Engineer: The target is a glutathione S-transferase from a scarab beetle, and the binder is an 89-residue minibinder.

Target sequence: MALTLYSTEISPPCRAVLMTSKALGLSLNVKEYNLLKGGHLTPEFLKLNPQHTVPTLEDGEVVLTNSHAISIYLVEKYGQDDTLYPKDIVTRALINQRLFFDEGTVFSVLYETMRYTVVRNVGEEKHRIPELNKVKAKVAYEFLEAFLESGAWVAGGTAPTIADLHLATTVTTLDVLIPFEQNKHPNILRWLEKCRGLSYYSESGLVAYKETVLPLLADA

Starting binder sequence: SEEIIELLAELLVLLASDFGFFGDDDDDDDDDDEIYEAMEAFAEELAEMGPDAIKRALEQIALFMLMFNDYYIPREAYELLEEIEDMLQ

A model of the two together, with the target as the first chain:
Amino acid sequence: MALTLYSTEISPPCRAVLMTSKALGLSLNVKEYNLLKGGHLTPEFLKLNPQHTVPTLEDGEVVLTNSHAISIYLVEKYGQDDTLYPKDIVTRALINQRLFFDEGTVFSVLYETMRYTVVRNVGEEKHRIPELNKVKAKVAYEFLEAFLESGAWVAGGTAPTIADLHLATTVTTLDVLIPFEQNKHPNILRWLEKCRGLSYYSESGLVAYKETVLPLLADA
Amino acid sequence: SEEIIELLAELLVLLASDFGFFGDDDDDDDDDDEIYEAMEAFAEELAEMGPDAIKRALEQIALFMLMFNDYYIPREAYELLEEIEDMLQ
Repeated sequence: MALTLYSTEISPPCRAVLMTSKALGLSLNVKEYNLLKGGHLTPEFLKLNPQHTVPTLEDGEVVLTNSHAISIYLVEKYGQDDTLYPKDIVTRALINQRLFFDEGTVFSVLYETMRYTVVRNVGEEKHRIPELNKVKAKVAYEFLEAFLESGAWVAGGTAPTIADLHLATTVTTLDVLIPFEQNKHPNILRWLEKCRGLSYYSESGLVAYKETVLPLLADA
Repeated sequence: SEEIIELLAELLVLLASDFGFFGDDDDDDDDDDEIYEAMEAFAEELAEMGPDAIKRALEQIALFMLMFNDYYIPREAYELLEEIEDMLQ
């Protein structure tokens, strides 16, 4: 049966899963939802995912939510090898740690920043990013810079993993709102250049996001 | 109209609320009252600025809801957004 991904292109978690599938050479049946017209709230989709979130993966009878869980599943079930999510216990623990860092620290700052700038400044022609959010982003970048100090990929190895794919997506999205500083974060800069050199790396959804968001920012 | 103002205020209140499911155990009773008052004031200000301001606000809200559906956006938020958009057609 076909692998179906319920998705919307501008969503960073959806983009990360799409990039993982491309890295694996998988042909996904991508169902692009118009979330604003309630495509994710149909009775049919609510049966699949009562949380009505995207990304959602359907693989026969298996239905998965959460972009990190989906990427792990795709590598485990469909990877020709395990390079994106190695089975070595220590390596895998580090990848998992970086995925939790992605969700709990970096994506959290992105979410909080967008929520405050959009909701609290809604209707204004230009939005200001709160100073607290800039501090949180700087702290997240400092931790990421330290994780990359060895010159390896983000989980410490010699090959990219799903941790690199998900974090690159989150970081490049956060960078639009609160840029990292190249002179203070040279390891992040080199790491993103390495990610952009991967044959399966894509920022196409990021372009649409930038075109929508940058005109709204006063400090950009 | 006054109906659009009320629906927009409700939508803004939902989105301003913190729906974090992990480690978010703070007492927020007093904060909720302040959020409600602020969002009602924002909705009234938008209405005074005219329909273009309301449309810009909805576009910005829609962008947020599209990007962060993974963090769980309440069903009610999507229903309110659709209702307001239908009334503006």

What is the site like?

Analyst: Every structure and outcome here is computed, and none comes from measurement. The site combines helices and loops. The binder's third helix lies against a largely hydrophobic target surface that includes Ile10, Phe107, Tyr111, Met114 and Tyr209. The binder's following loop runs past target His52 and Val54, while its first two helices meet the target around Val119.

Engineer: Call the best design so far the reference. Does changing binder Arg56 to Lys gain or lose affinity against it?

Analyst: Neither is predicted, so the starting design stays. This third-helix arginine only brushes target Gly123, and lysine finds no lasting partner. Keeping the charge at a marginal contact probably changes little.

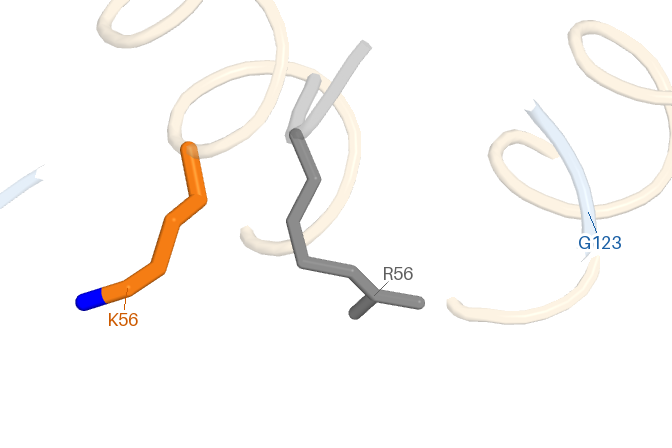
Binder Arg56 to Lys near target Gly123, with the old side chain gray, the new one orange and the target blue. These views use one predicted model apiece and draw its polar contacts as dashes; the text goes by what most predictions agree on, which may be fewer bonds.

Engineer: Is the variant with Leu63 to Met and Pro74 to Glu a stronger binder or a weaker one?

Analyst: It is predicted to bind equivalently and is not kept. In the third helix, leucine touches target Ile10, Met114 and Thr212; methionine, also hydrophobic, trades Ile10 for Val213. Binder loop position 74 only grazes target His52 with either residue.

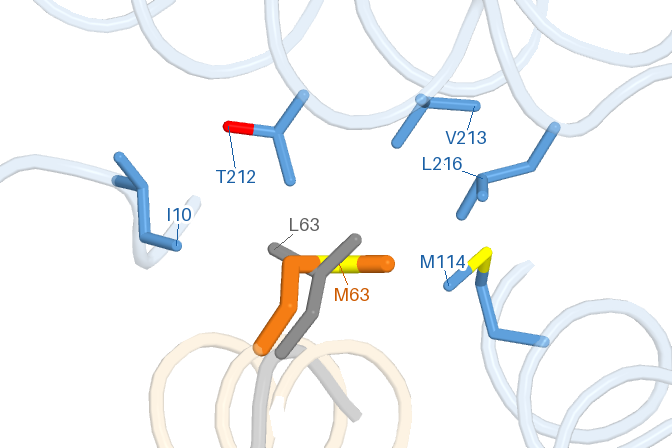
Binder Leu63 to Met among target Ile10, Met114, Thr212 and Val213.

Engineer: How do Leu66 to Arg and Phe68 to Tyr affect how favorable binding is?

Analyst: Predicted favorability goes down, and the reference stands. Binder Leu66 rests against target Ile10, Leu35 and Leu36, and binder Phe68 against target Phe107, Leu110, Tyr111 and Met114. The variant cannot be placed reliably, so its contacts are unknown. A charge or a hydroxyl may suit these oily patches poorly, but the two effects cannot be separated.

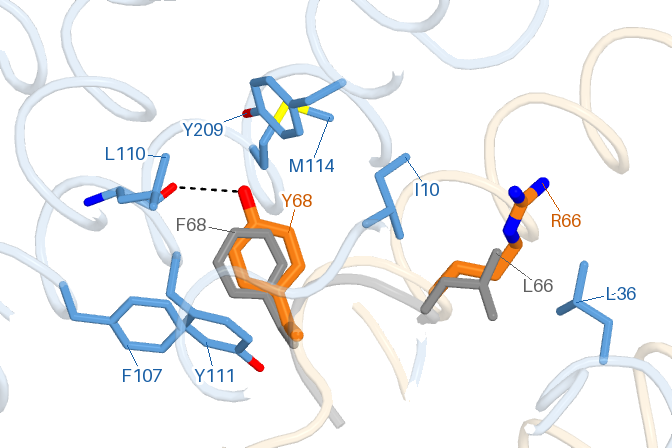
Binder Leu66 to Arg and Phe68 to Tyr, with target Ile10, Leu36, Phe107 and Tyr111.

Engineer: Would you expect Leu12 to Phe, Phe64 to His, Leu66 to Asn and Tyr78 to Met to help engagement?

Analyst: No, they are expected to hinder it and are dropped. In the reference, binder Leu12 meets target Val122, binder Tyr78 meets target Leu35, His40 and Leu41, and the other two belong to the third helix's hydrophobic face. The new binding arrangement is uncertain. Making that face more polar is a plausible cause, though no substitution is isolated.

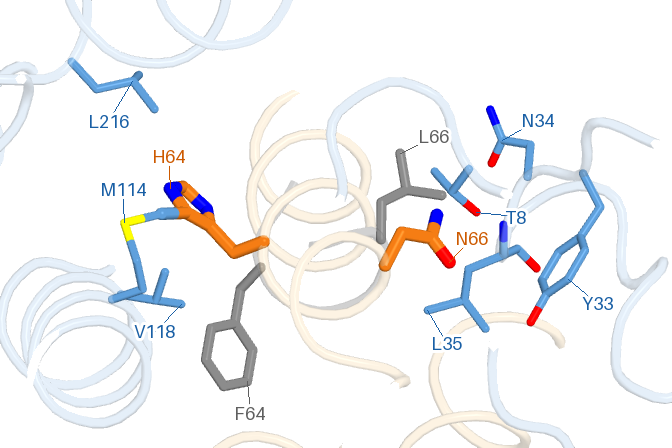
Binder Leu66 to Asn and Phe64 to His, with target Leu35, Met114 and Val118.

Engineer: Does Phe64 to Gln alone give better affinity than the reference has?

Analyst: No, predicted affinity is poorer, so phenylalanine stays. Its ring nestles among target Tyr111, Met114, Arg115 and Val118. With glutamine, no dependable placement emerges, which suggests that a polar amide cannot replace that broad nonpolar surface.

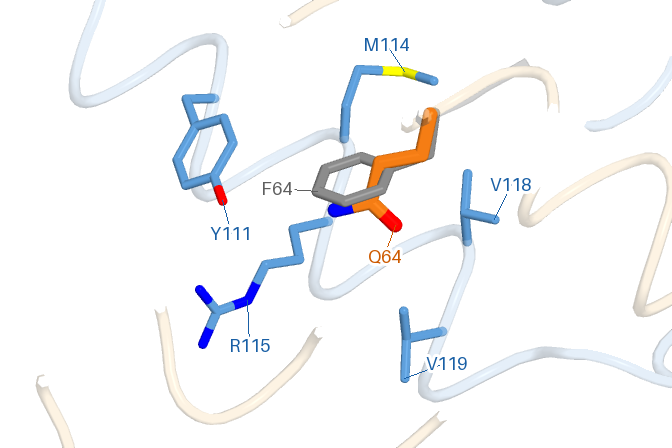
Binder Phe64 to Gln among target Tyr111, Met114, Arg115 and Val118.

Engineer: Which way does affinity move with Ile35 to Met?

Analyst: It is predicted to stay put, and the reference is unchanged. Neither side chain at this second-helix position keeps contact with the target, so one hydrophobic residue seems to serve as well as the other.

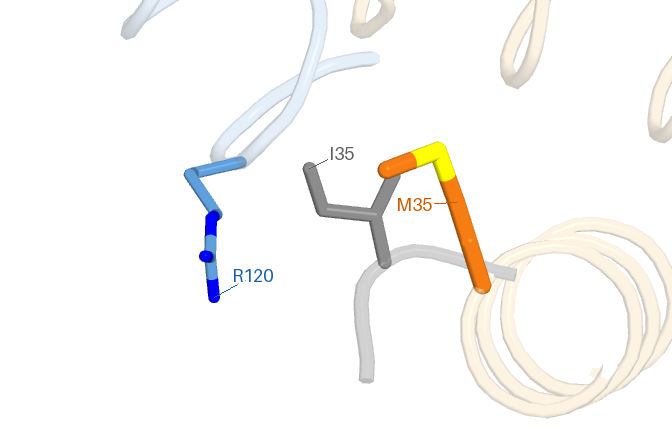
Binder Ile35 to Met, with target Arg120.

Engineer: Does the Asp70 to Ser variant lose or gain affinity?

Analyst: It gains predicted affinity and becomes the reference. Both residues sit against target Pro13 from the loop after the third helix, so the contacts do not explain the gain. Possibly a small neutral side chain costs less to withdraw from water than a carboxylate.

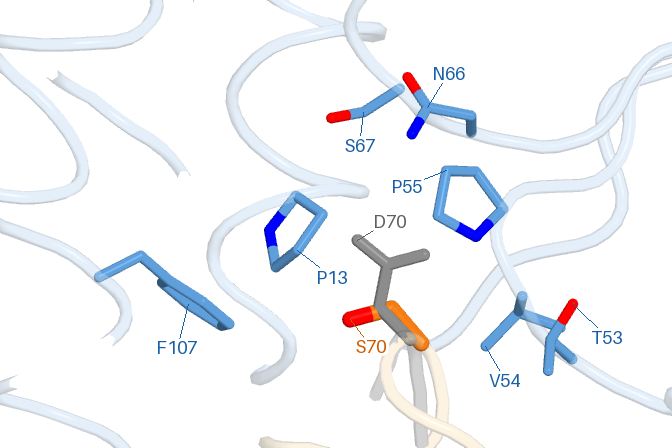
Binder Asp70 to Ser near target Pro13, Val54 and Pro55.

Engineer: Do Phe19 to Gly and Leu66 to Met make a stronger binder or a weaker one?

Analyst: A stronger one in the predictions, and both carry forward. Binder loop position 19 has no stable target contact before or after. Binder Met66 keeps target Leu35 and Leu36 but lacks leucine's contact with Ile10. A flexible hydrophobic chain may fit more comfortably, although either substitution could be responsible.

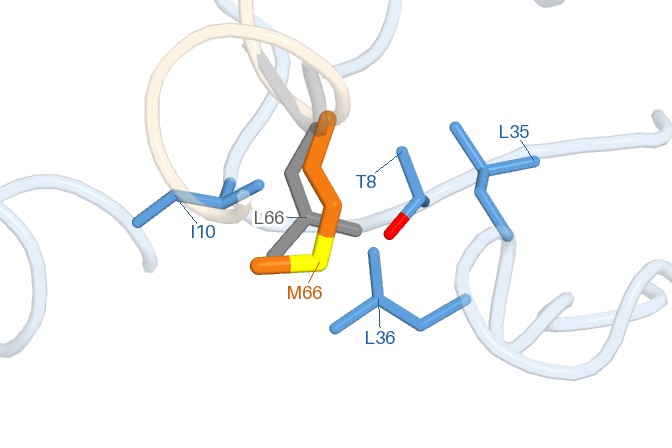
Binder Leu66 to Met beside target Ile10, Leu35 and Leu36.

Engineer: What does Met67 to Arg do to the favorability of binding?

Analyst: It falls sharply in the predictions, and the variant is discarded. Methionine reaches from the third helix to target Ile10, Pro12 and Tyr209. The arginine variant has no trustworthy bound position, probably because this pocket would bury its charge without a compensating partner.

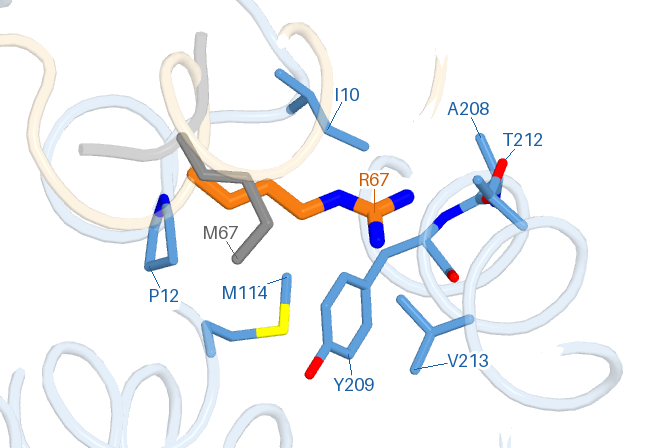
Binder Met67 to Arg, overlaid on the earlier design's pose, with target Ile10, Pro12 and Tyr209.

Engineer: Should Ala57 to Gln, Gln60 to Phe and Asn69 to Ala help the binder engage?

Analyst: Yes, they are predicted to help, giving a new reference. Binder position 57 exchanges a contact with target Val122 for a hydrogen bond to the backbone of Val118. Binder Phe60 gives up glutamine's hydrogen bond to target His127 and lies against Val118, His127 and Leu216. In the loop, binder Ala69 sheds several of asparagine's contacts but bonds backbone to backbone with target Val54. The credit belongs to the set.

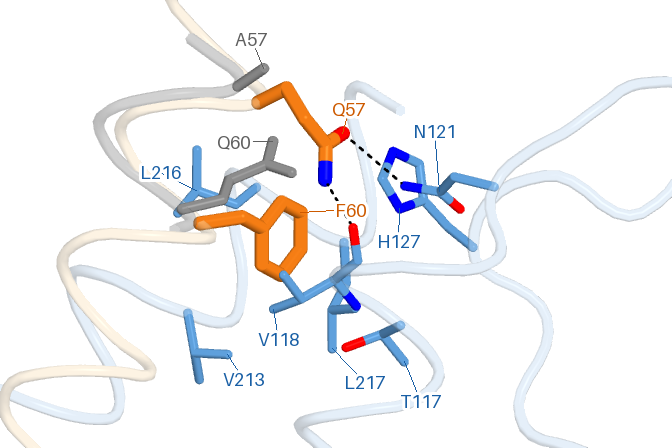
Binder Gln60 to Phe and Ala57 to Gln, with target Val118, His127 and Leu216.

Engineer: Do Phe21 to Tyr and Glu45 to Asp give better affinity?

Analyst: No, modelled affinity is about equal, and neither is kept. Binder loop position 21 stays off the interface. Second-helix Glu45 touches target Val122 and hydrogen-bonds to the backbone of Gly123, while the shorter aspartate hardly reaches either. That bond may contribute little.

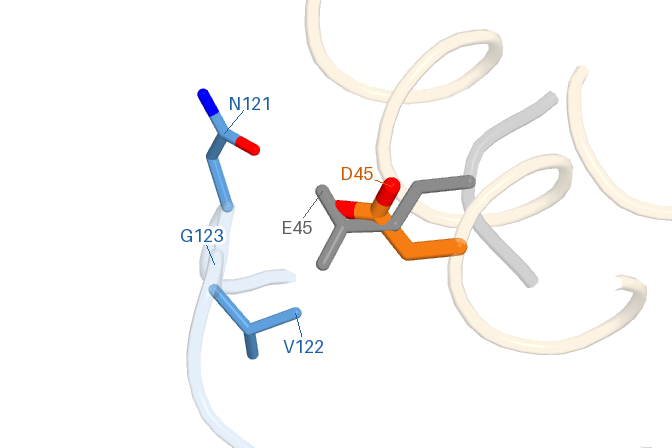
Binder Glu45 to Asp near target Val122 and Gly123.

Engineer: Where does affinity go with Ile4 to Ala, Phe21 to Gly, Gln57 to Leu and Ser70 to Asp?

Analyst: Downward, as computed, so the reference holds. Binder positions 4 and 21 have no persistent target partners. Leu57 cannot make glutamine's hydrogen bond to target Val118. Asp70 still touches target Pro13 but lacks the backbone bond to Val54 that serine has in the reference. This fits the earlier preference for serine, though the other substitutions may contribute.

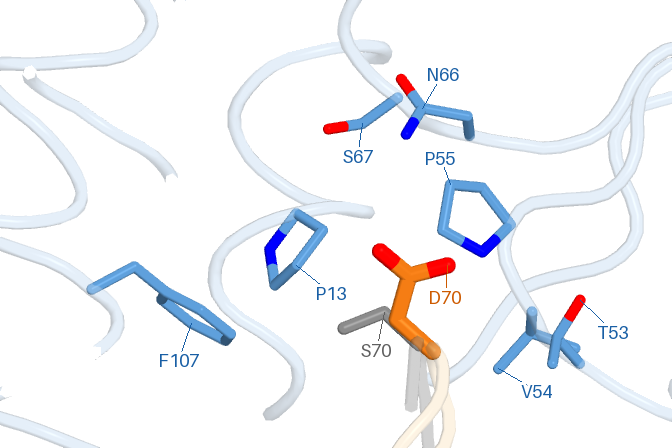
Binder Ser70 to Asp near target Pro13, Val54 and Pro55.

Engineer: Is affinity lost or gained with Phe60 to Leu, Met67 to Leu, Tyr71 to Glu and Leu81 to Tyr?

Analyst: A gain is predicted, and all four enter the reference. Binder Leu67 keeps methionine's current contacts with target Met114 and Tyr209, adds Ile10 and Pro12, and hydrogen-bonds through its backbone to Ser11. Fourth-helix Tyr81 leans on target Leu36, which leucine only skimmed. Binder Leu60 retains just target Leu216, and binder Glu71 still meets target Phe107 and Tyr111. Better filling at 67 and longer reach at 81 are plausible reasons, neither isolated.

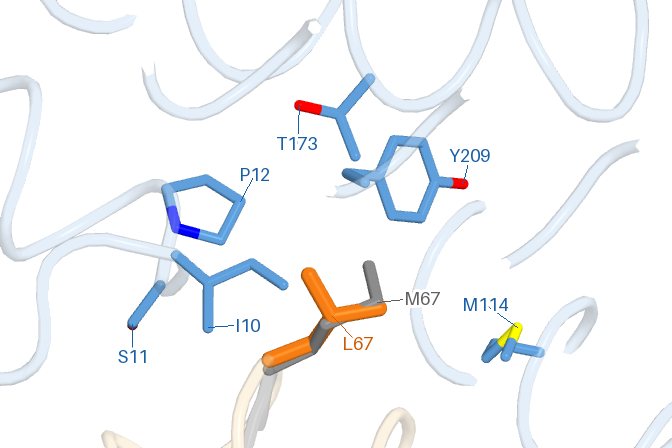
Binder Met67 to Leu among target Ile10, Ser11, Pro12, Met114 and Tyr209.

Engineer: Is the Ile54 to Thr variant stronger or weaker?

Analyst: Weaker by prediction, so it is set aside. Neither residue at this third-helix position holds a target contact, yet binder Ser70 loses target Pro13 and Val54, and binder Glu71 loses target Phe107, while a few contacts form elsewhere. The smaller, polar threonine may alter how the binder's own helices sit together.

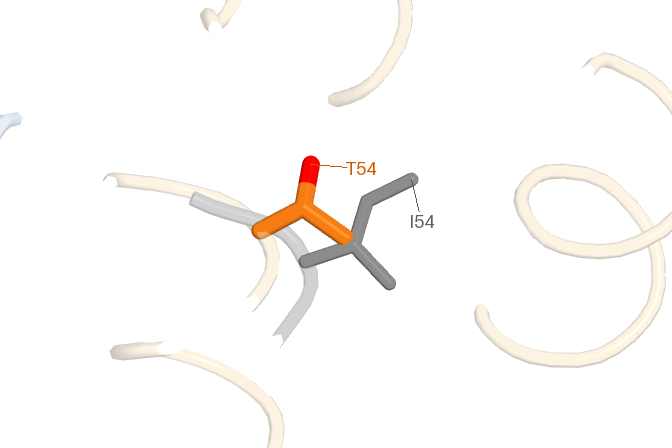
Binder Ile54 to Thr, with no target residue close enough to draw.

Engineer: How does Glu59 to Lys affect the favorability of binding?

Analyst: Computed favorability goes up, and lysine carries forward. Both residues touch target Leu216 from the third helix, so the contacts offer no explanation. The site does include target Asp219, and a positive charge may suit that neighborhood better, although lysine shows no salt bridge.

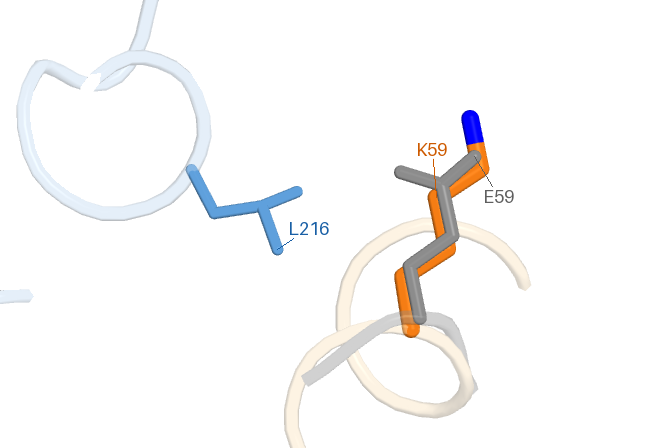
Binder Glu59 to Lys beside target Leu216.

Engineer: Would you expect Leu15 to Ile with Leu60 to Phe to help engagement?

Analyst: No, the pair is expected to hinder it and is not kept. First-helix Ile15 presses on target Arg115, Val118 and Val119, which leucine scarcely reaches. Binder Phe60 adds target Met114, Thr117 and Leu217 to Leu216. However, binder Asp18 loses its salt bridge to target Arg115, and binder Met66 loses target Ile10. The added contacts may displace more useful ones.

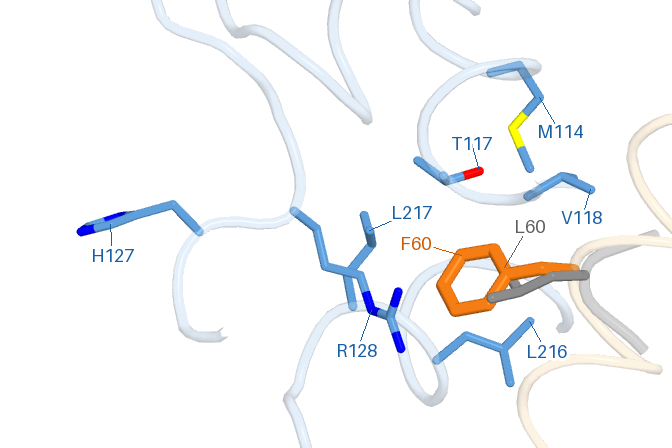
Binder Leu60 to Phe among target Met114, Thr117, Leu216 and Leu217.

Engineer: Does Leu63 to Val give better affinity?

Analyst: No, poorer affinity is predicted, and leucine stays. Both touch target Met114, Tyr209, Thr212 and Val213, but binder Met66 now loses target Leu35, and binder Ser70 loses target Pro13 and Val54. Valine is shorter and less suited to helices than leucine or the tolerated methionine, so it may reseat the binder.

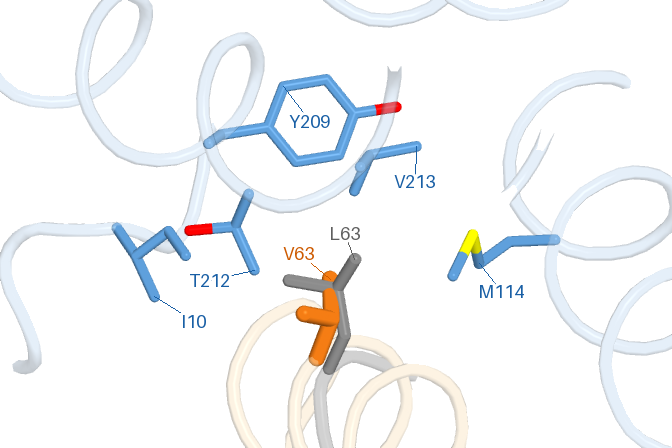
Binder Leu63 to Val among target Met114, Tyr209, Thr212 and Val213.

Engineer: Which way does affinity move with Leu15 to Ile alone?

Analyst: Downward in the predictions, leaving the reference unchanged. Isoleucine again closes on target Arg115, Val118 and Val119, here with a backbone hydrogen bond to Arg115. The fourth helix gains hydrogen bonds too, but binder Met66 loses target Ile10 and Leu35, and binder Ala69 loses its bond to target Val54. A shifted fit may be the cost. Since this substitution is unfavorable alone, the earlier paired loss need not come from Phe60.

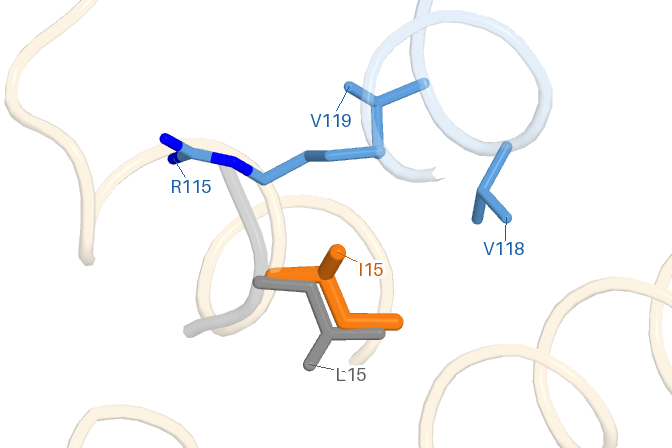
Binder Leu15 to Ile beside target Arg115, Val118 and Val119.

Engineer: Which design is best overall?

Analyst: The reference reached with Glu59 to Lys, which is predicted to bind far better than the start. It also carries Phe19 to Gly, Ala57 to Gln, Gln60 to Leu, Leu66 to Met, Met67 to Leu, Asn69 to Ala, Asp70 to Ser, Tyr71 to Glu and Leu81 to Tyr.

Final binder sequence: SEEIIELLAELLVLLASDGGFFGDDDDDDDDDDEIYEAMEAFAEELAEMGPDAIKRQLKLIALFMMLFASEYIPREAYELYEEIEDMLQ

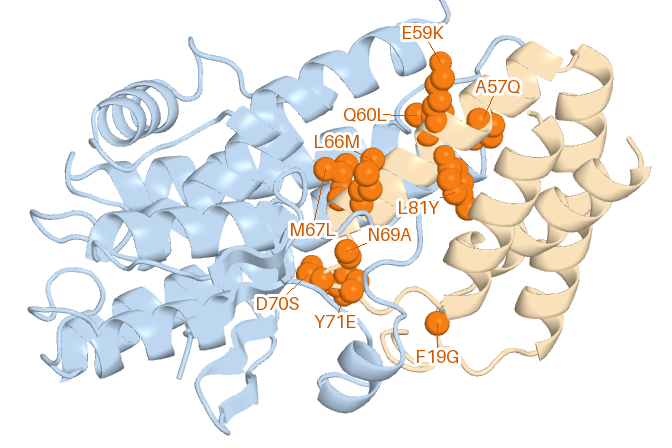
The final complex, with the target pale blue, the binder pale orange and side chains that differ from the start as orange spheres.

Engineer: What does this target want from a binder?

Analyst: The predictions favor a hydrophobic face on the third helix. That means leucine or methionine at binder position 63, phenylalanines at 64 and 68 against target Tyr111 and Met114, and nonpolar chains such as Met66 and Leu67 around target Ile10. In the following loop they favor serine over aspartate at 70, with the backbone of 69 and 70 bonding to target Val54. They also favor lysine over glutamate at binder position 59. Support for binder Gln57, Ala69 and Tyr81, and for the exact residues at 66 to 68, comes only from combined substitutions.

They disfavor arginine at binder position 67 most strongly, and also glutamine at 64, valine at 63, isoleucine at 15 and threonine at 54. In those last three cases, contacts are lost well away from the substitution, so a side chain is best judged by how the whole interface responds.